Biochemist: This site sets greasy valines, isoleucines and a leucine among charged glutamates, arginines and a lysine. How does a binder cover the hydrophobic groups without stranding the charges? The target is large ribosomal subunit protein bL33m from Pterygota, possibly just one domain, and the design is an 85-residue helical minibinder.

Target: MRLTNVLFKKVKSKRIMVVLESVVSGHQFNAFRERLADKLEVIRFDPYIQKESLYRERKRIRSA

Starting design: PSDREIVRMLVLATATLREIVDGLRRAGPMAEPIRRHYIRNTSVVLELINRRIAKVEADGGPPEDLRALRDARRINREILAALRQ

A model of the two together, with the target as the first chain:
Amino acid sequence: MRLTNVLFKKVKSKRIMVVLESVVSGHQFNAFRERLADKLEVIRFDPYIQKESLYRERKRIRSA
Amino acid sequence: PSDREIVRMLVLATATLREIVDGLRRAGPMAEPIRRHYIRNTSVVLELINRRIAKVEADGGPPEDLRALRDARRINREILAALRQ
Repeated sequence: MRLTNVLFKKVKSKRIMVVLESVVSGHQFNAFRERLADKLEVIRFDPYIQKESLYRERKRIRSA
Repeated sequence: PSDREIVRMLVLATATLREIVDGLRRAGPMAEPIRRHYIRNTSVVLELINRRIAKVEADGGPPEDLRALRDARRINREILAALRQ
């Protein structure tokens, strides 16, 4: 059994950082989720239009 | 968020995009980067609407939600046509 392989996989699969983007204005913010979780879809205040907007994942940033 | 919340947000996004694009078109010729930006955003909303229509239909969801989504779809298609002239 290789302990280094188990530890390495655990660390790499832990969490990722993703960019969430407003579908209306394109306003972005970063969030974290588990690597294997479903893509995020959230409702959040959009400061560009001054109202709530739907945000969805734009891309993955694998630095987390 | 629930299907109802997502439908509400997609309807709101559609109305907001229409107001923005109508206002930009009244202000004069639209700069190419701005036009491309709103084509992209409207296309994303359309994609999300189509996915939600399919889900609500599969779930046997309320006809009022389907009606709202289909109206929003029509409006977004009109927005795209206007932007792509």

Structural biologist: Every structure and effect here is computed, from a model's assessment of the interface, rather than measured. Each mutant is compared with the baseline, the best design so far.

Biochemist: What does T16I do, in the binder's first helix?

Structural biologist: Thr16 rests against target Val24 and Ile49. The mutant performs about the same in silico and isn't kept. Ile16 holds Val24 but loses Ile49, so the greasier side chain seems to offer no net advantage.

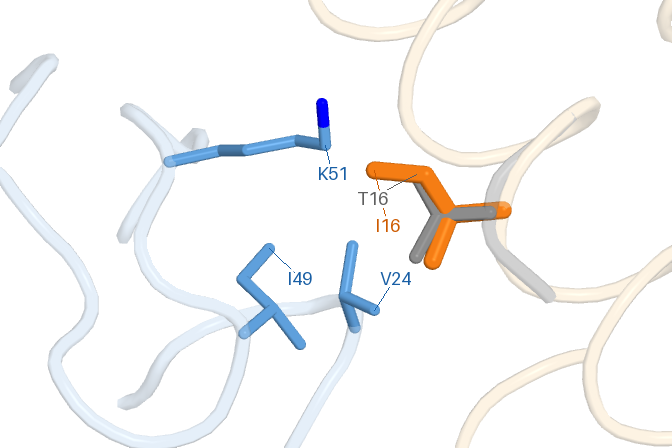
T16I, with the old side chain gray, the new one orange, and target Val24, Ile49 and Lys51 blue. Only one of the repeated predictions is pictured each time, with dashes for its possible hydrogen bonds; some don't hold up in repeat predictions, and the text doesn't count them.

Biochemist: And L48V with D71S?

Structural biologist: Leu48, in helix 2, lies against target Arg56, while Asp71, in helix 3, has no lasting target contact. This is expected to be a much weaker binder, with no reliable placement on the target. Valine may be too short to reach Arg56, but either swap could be responsible.

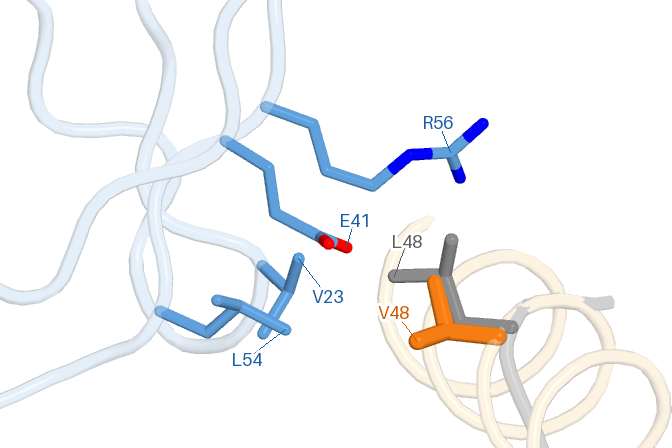
L48V beside target Val23, Glu41, Leu54 and Arg56.

Biochemist: What about L12K?

Structural biologist: Leu12, in helix 1, leans on target Lys51. The mutant underperforms in silico. Lys12 finds no steady partner, and binder Thr16 loses target Ile49. Leucine probably suits the hydrocarbon stem of Lys51, whereas another lysine brings a repelling charge.

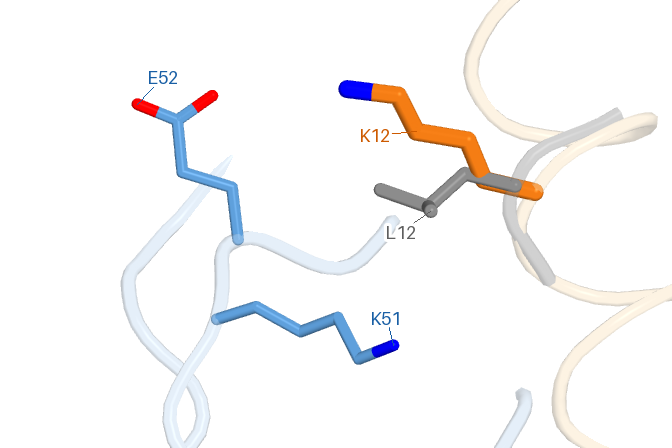
L12K near target Lys51 and Glu52.

Biochemist: How do I20M and H37Y fare together?

Structural biologist: Ile20, in helix 1, grazes target Val24, and His37, in helix 2, hydrogen-bonds to the backbone of target Ser25. The pair underperforms badly in silico, leaving the complex uncertain. Tyrosine might disrupt that hydrogen bond, though its effect can't be separated from methionine's.

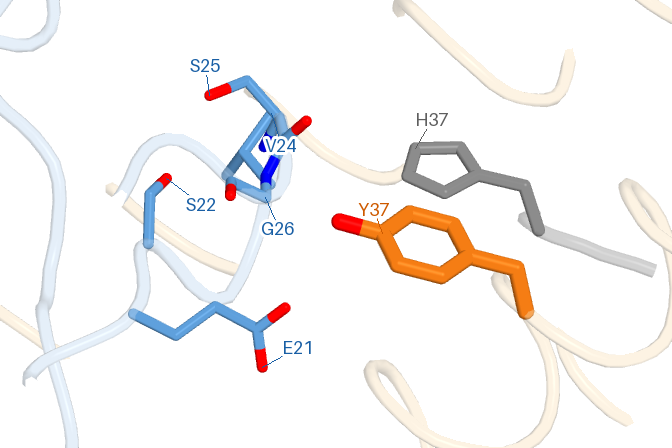
H37Y with target Glu21, Val24, Ser25 and Gly26.

Biochemist: What happens with L17A?

Structural biologist: Leu17, in helix 1, covers target Val24. We expect a weaker binder. Ala17 makes no regular contact, and binder Thr16 slips off target Ile49. A methyl group is probably too small to shield this hydrophobic loop.

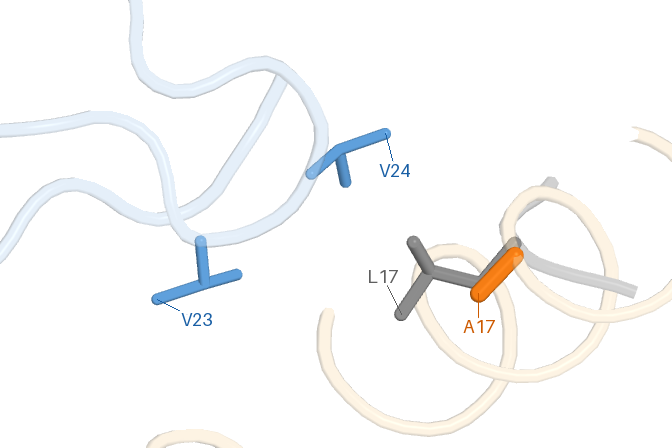
L17A next to target Val23 and Val24.

Biochemist: And L12W?

Structural biologist: This again replaces the leucine against target Lys51. The mutant heavily underperforms in silico, and no dependable arrangement emerges. The indole may be too bulky, which, with the lysine result, suggests that both size and hydrophobicity matter here.

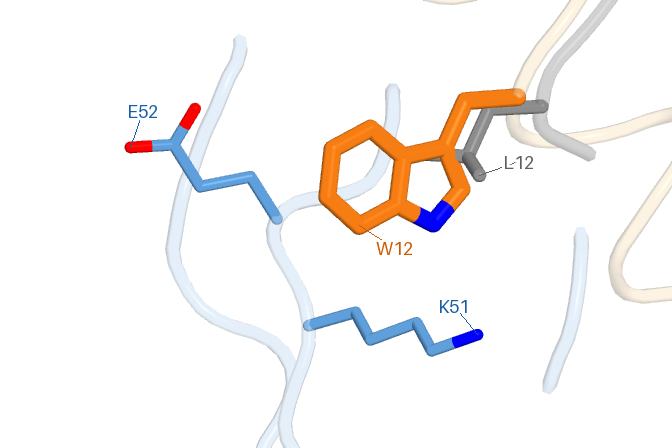
L12W beside target Lys51 and Glu52.

Biochemist: Suppose I20M comes with E47D?

Structural biologist: Ile20 skims target Val24, and Glu47, in helix 2, forms a salt bridge with target Arg56. A far weaker binder is expected, with unresolved contacts. The shorter aspartate might miss Arg56. Methionine is also suspect, since both mutants containing it suffer, but it never appears alone.

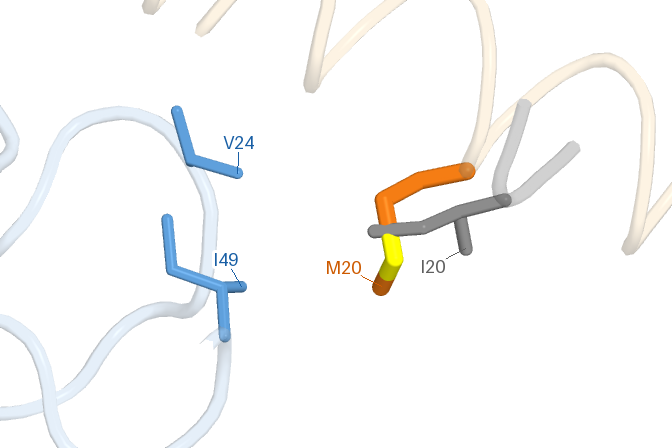
I20M near target Val24 and Ile49.

Biochemist: What does V45L do?

Structural biologist: Val45, in helix 2, sits against target Val23. In silico, the swap underperforms. Leu45 keeps that contact and binder Leu48 joins it, but binder Pro1 and Leu17 lose target Ile43 and Val24, respectively. The extra carbon may nudge the binder out of register.

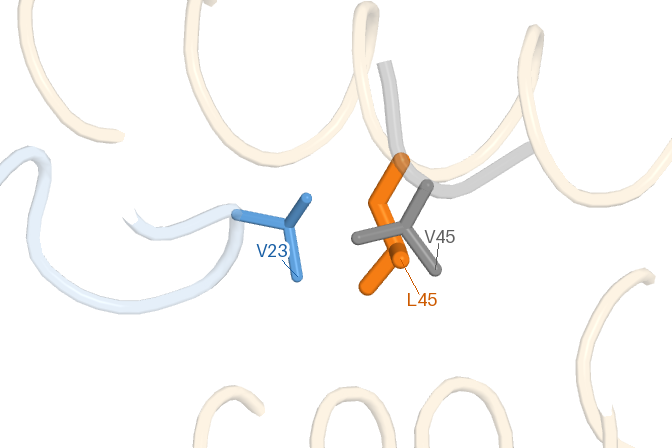
V45L with target Val23.

Biochemist: How about D3S plus M9I?

Structural biologist: Both are in helix 1, where Asp3 has no steady target partner and Met9 touches target Ile43, Glu52 and Ser53. The mutant outperforms in silico and becomes the baseline. Ile9 keeps those contacts and adds target Leu54, while Ser3 stays unengaged. Binder Glu19 gains a salt bridge to target Lys51, although binder Leu10, Arg40 and Arg52 loosen from target Leu54, Arg58 and Glu41, respectively. The stiffer, branched isoleucine may fit these strands better, but D3S could contribute.

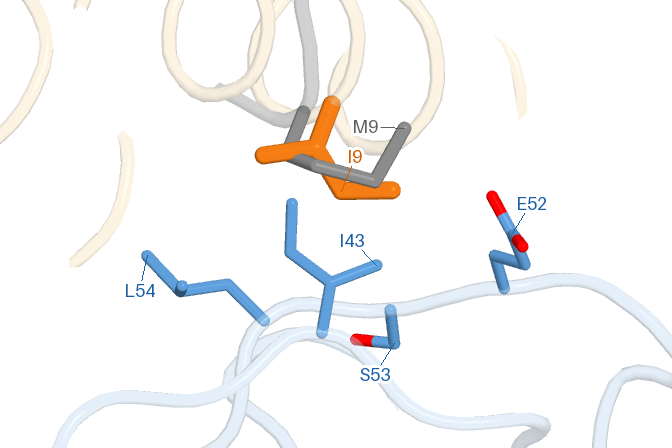
M9I among target Ile43, Glu52, Ser53 and Leu54.

Biochemist: And Y38H with R40L?

Structural biologist: In helix 2, Tyr38 brushes target Val24, and Arg40 forms a salt bridge with target Glu21, close to the like charge of target Arg58. This is expected to be a weaker binder. Neither new residue holds a target contact. Losing the bridge is a plausible cause, though the histidine may matter too.

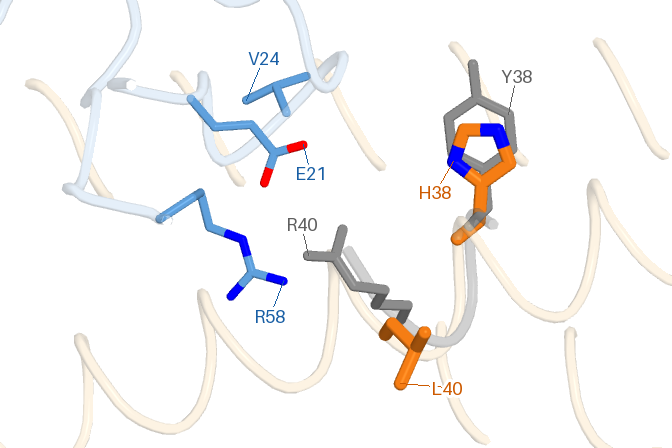
R40L and Y38H near target Glu21, Val24 and Arg58.

Biochemist: What about V44T and E64A?

Structural biologist: In this baseline, Val44 of helix 2 meets target Val23, and Glu64 of helix 3 has no stable target contact. The pair is expected to give a stronger binder and is carried forward. Thr44 only grazes target Val23 and Arg56, Ala64 stays unengaged, and binder His37 recovers its hydrogen bond to target Ser25. A hydroxyl may suit this border between greasy and charged surface, but neither swap can claim the credit alone.

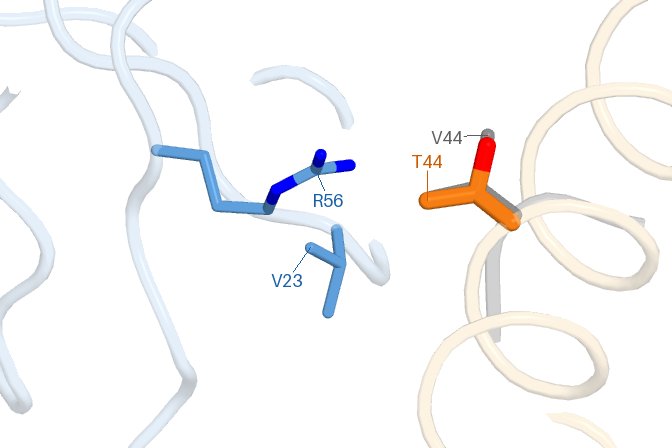
V44T beside target Val23 and Arg56.

Biochemist: What comes of H37K?

Structural biologist: His37 makes that hydrogen bond to the target's Ser25 backbone. Lysine outperforms it in silico and joins the baseline. Lys37 bonds to the same backbone, so the contacts don't explain the gain. Perhaps a flexible, charged donor reaches it more comfortably.

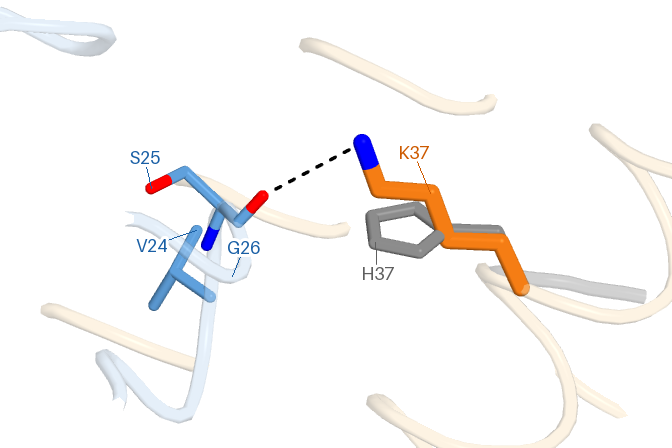
H37K with target Val24, Ser25 and Gly26.

Biochemist: And T16Y together with L48Q?

Structural biologist: Thr16 contacts target Val24 and Ile49, and Leu48 contacts target Arg56. The mutant underperforms by a wide margin in silico. Yet Tyr16 adds target Lys51, and Gln48 adds target Val23 and a hydrogen bond to Arg56. Meanwhile, binder Leu12 loses target Lys51 and Glu52, and binder Glu19 loses its salt bridge. The ring may displace better partners of Lys51, or glutamine may be costly to bury. New contacts can come at the expense of old ones.

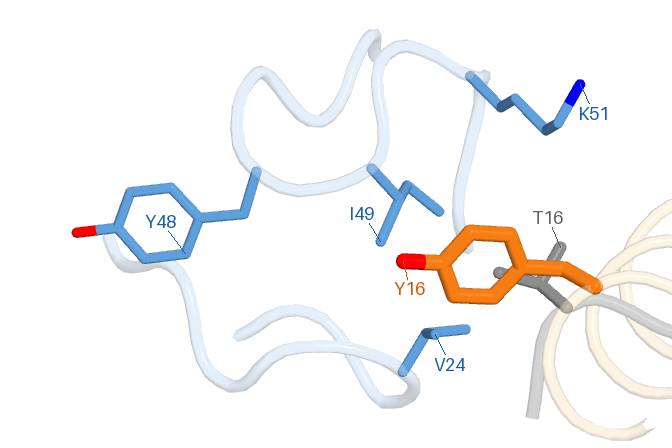
T16Y among target Val24, Tyr48, Ile49 and Lys51.

Biochemist: How does A13W with R40Q fare?

Structural biologist: Ala13, in helix 1, lightly touches target Val23 and Val24, and Arg40 pairs with target Glu21. We expect a much weaker binder, whose position can't be trusted. Tryptophan probably lacks room where the helix passes close to the target, and glutamine also removes the bridging charge.

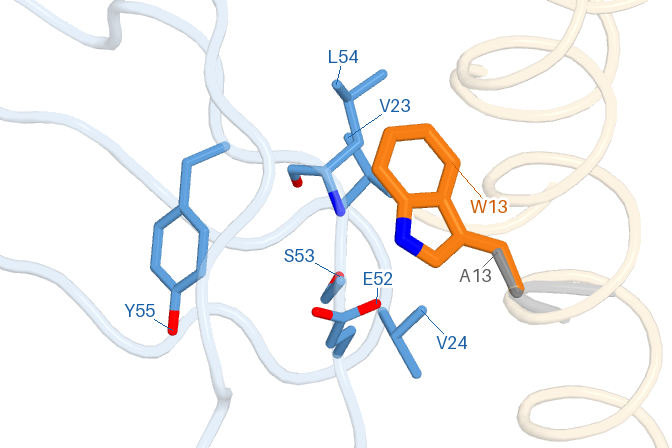
A13W, laid onto the baseline's pose, near target Val23, Val24, Ser53 and Leu54.

Biochemist: What does I9A do?

Structural biologist: Ile9 spans target Ile43, Glu52, Ser53 and Leu54. Alanine underperforms it in silico. Ala9 retains only Ile43, and new contacts elsewhere, including a salt bridge from binder Glu47 to target Arg56, apparently can't replace the lost packing.

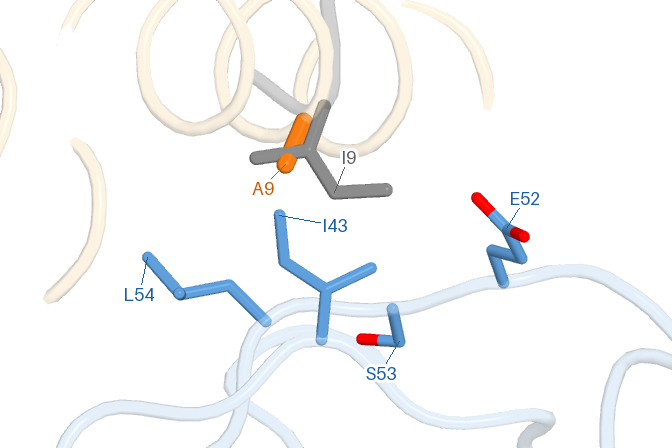
I9A with target Ile43, Glu52, Ser53 and Leu54.

Biochemist: And I9W?

Structural biologist: That replaces the same isoleucine on the same strands. The mutant is expected to be a far weaker binder and settles into no convincing complex. Taken with alanine, this suggests a space that a medium side chain fills and an indole overfills.

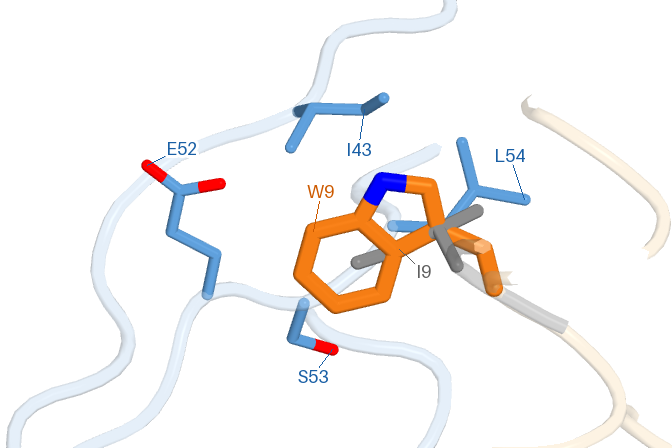
I9W beside target Ile43, Glu52, Ser53 and Leu54.

Biochemist: What about Y38W?

Structural biologist: Tyr38 makes only glancing contact with target Val24. The mutant roughly matches the baseline in silico, so tyrosine stays. Trp38 just brushes target Val24 and Ser25, and presumably has room because it lies at the rim.

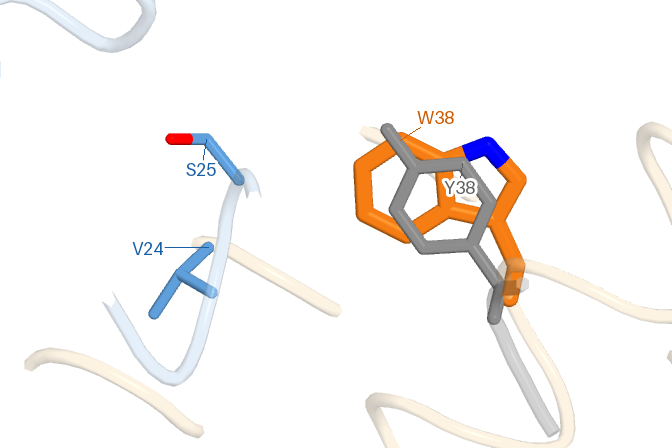
Y38W near target Val24 and Ser25.

Biochemist: Suppose E5L accompanies R40Q?

Structural biologist: Glu5, in helix 1, skims target Ile43, while Arg40 bridges to target Glu21. In silico, this pair underperforms severely. Leu5 settles against Ile43, but Gln40 has no steady partner, and binder Leu12 loses target Glu52. Every mutant lacking Arg40 suffers, which points to its salt bridge, although each carries another swap.

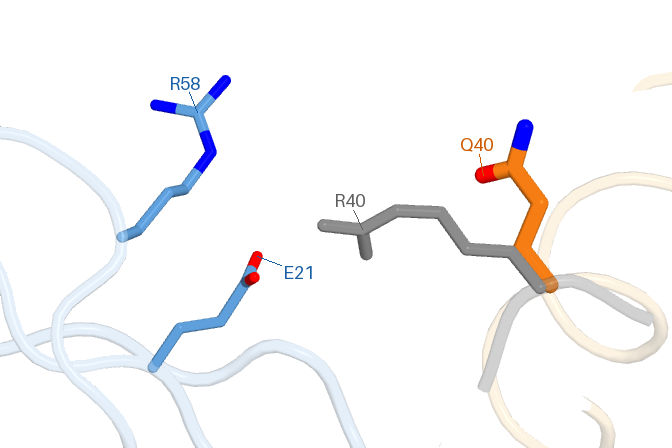
R40Q with target Glu21 and Arg58.

Biochemist: And L10M with R51K?

Structural biologist: Leu10, in helix 1, now scarcely reaches target Leu54, and binder Arg51, in helix 2, sits near the like charge of target Arg56. Predicted binding is about unchanged, and neither swap is kept. Met10 rests on Leu54, and the binder's new lysine has no steady target contact. Both changes look helpful, so the contacts don't explain the tie.

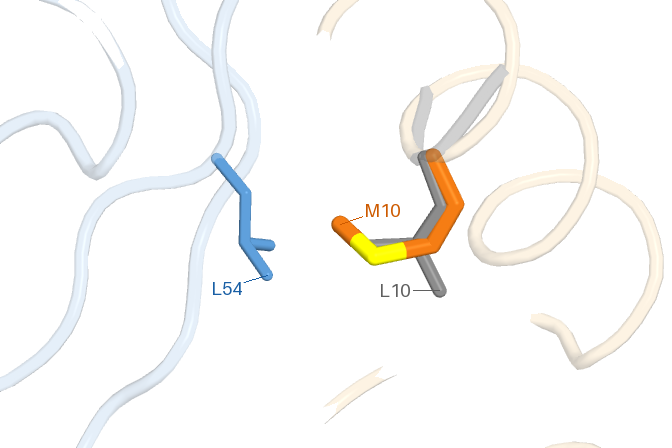
L10M beside target Leu54.

Biochemist: Which design comes out best overall?

Structural biologist: The one carrying D3S, M9I, H37K, V44T and E64A. It has a confidently predicted interface and is expected to be a much stronger binder than the starting design.

Final design: PSSREIVRILVLATATLREIVDGLRRAGPMAEPIRRKYIRNTSTVLELINRRIAKVEADGGPPADLRALRDARRINREILAALRQ

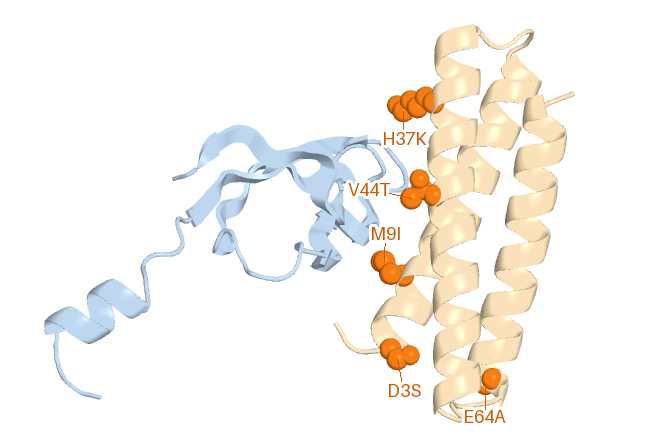
The final complex, with the target pale blue, the binder pale orange, and side chains that differ from the start as orange spheres.

Biochemist: So what does this target want from a binder?

Structural biologist: The predictions favor medium-sized aliphatic side chains at the core: binder Ile9 across target Ile43 and Glu52 to Leu54, Leu12 along target Lys51, Leu17 on target Val24, Val45 on target Val23, and probably Leu48 along target Arg56. Binder position 16 accepts threonine or isoleucine.

Around that core, they favor matched polar partners. Binder Lys37 and Asn41 hydrogen-bond to the target loop's backbone, and Arg40 pairs with target Glu21. Binder Arg8 and Glu19 bridge to target Glu52 and Lys51, though they, like Asn41, go untested.

On the binder, the predictions argue against tryptophan at 9, 12 and possibly 13, alanine at 9 or 17, lysine at 12, leucine at 45, and probably any loss of the positive charge at 40.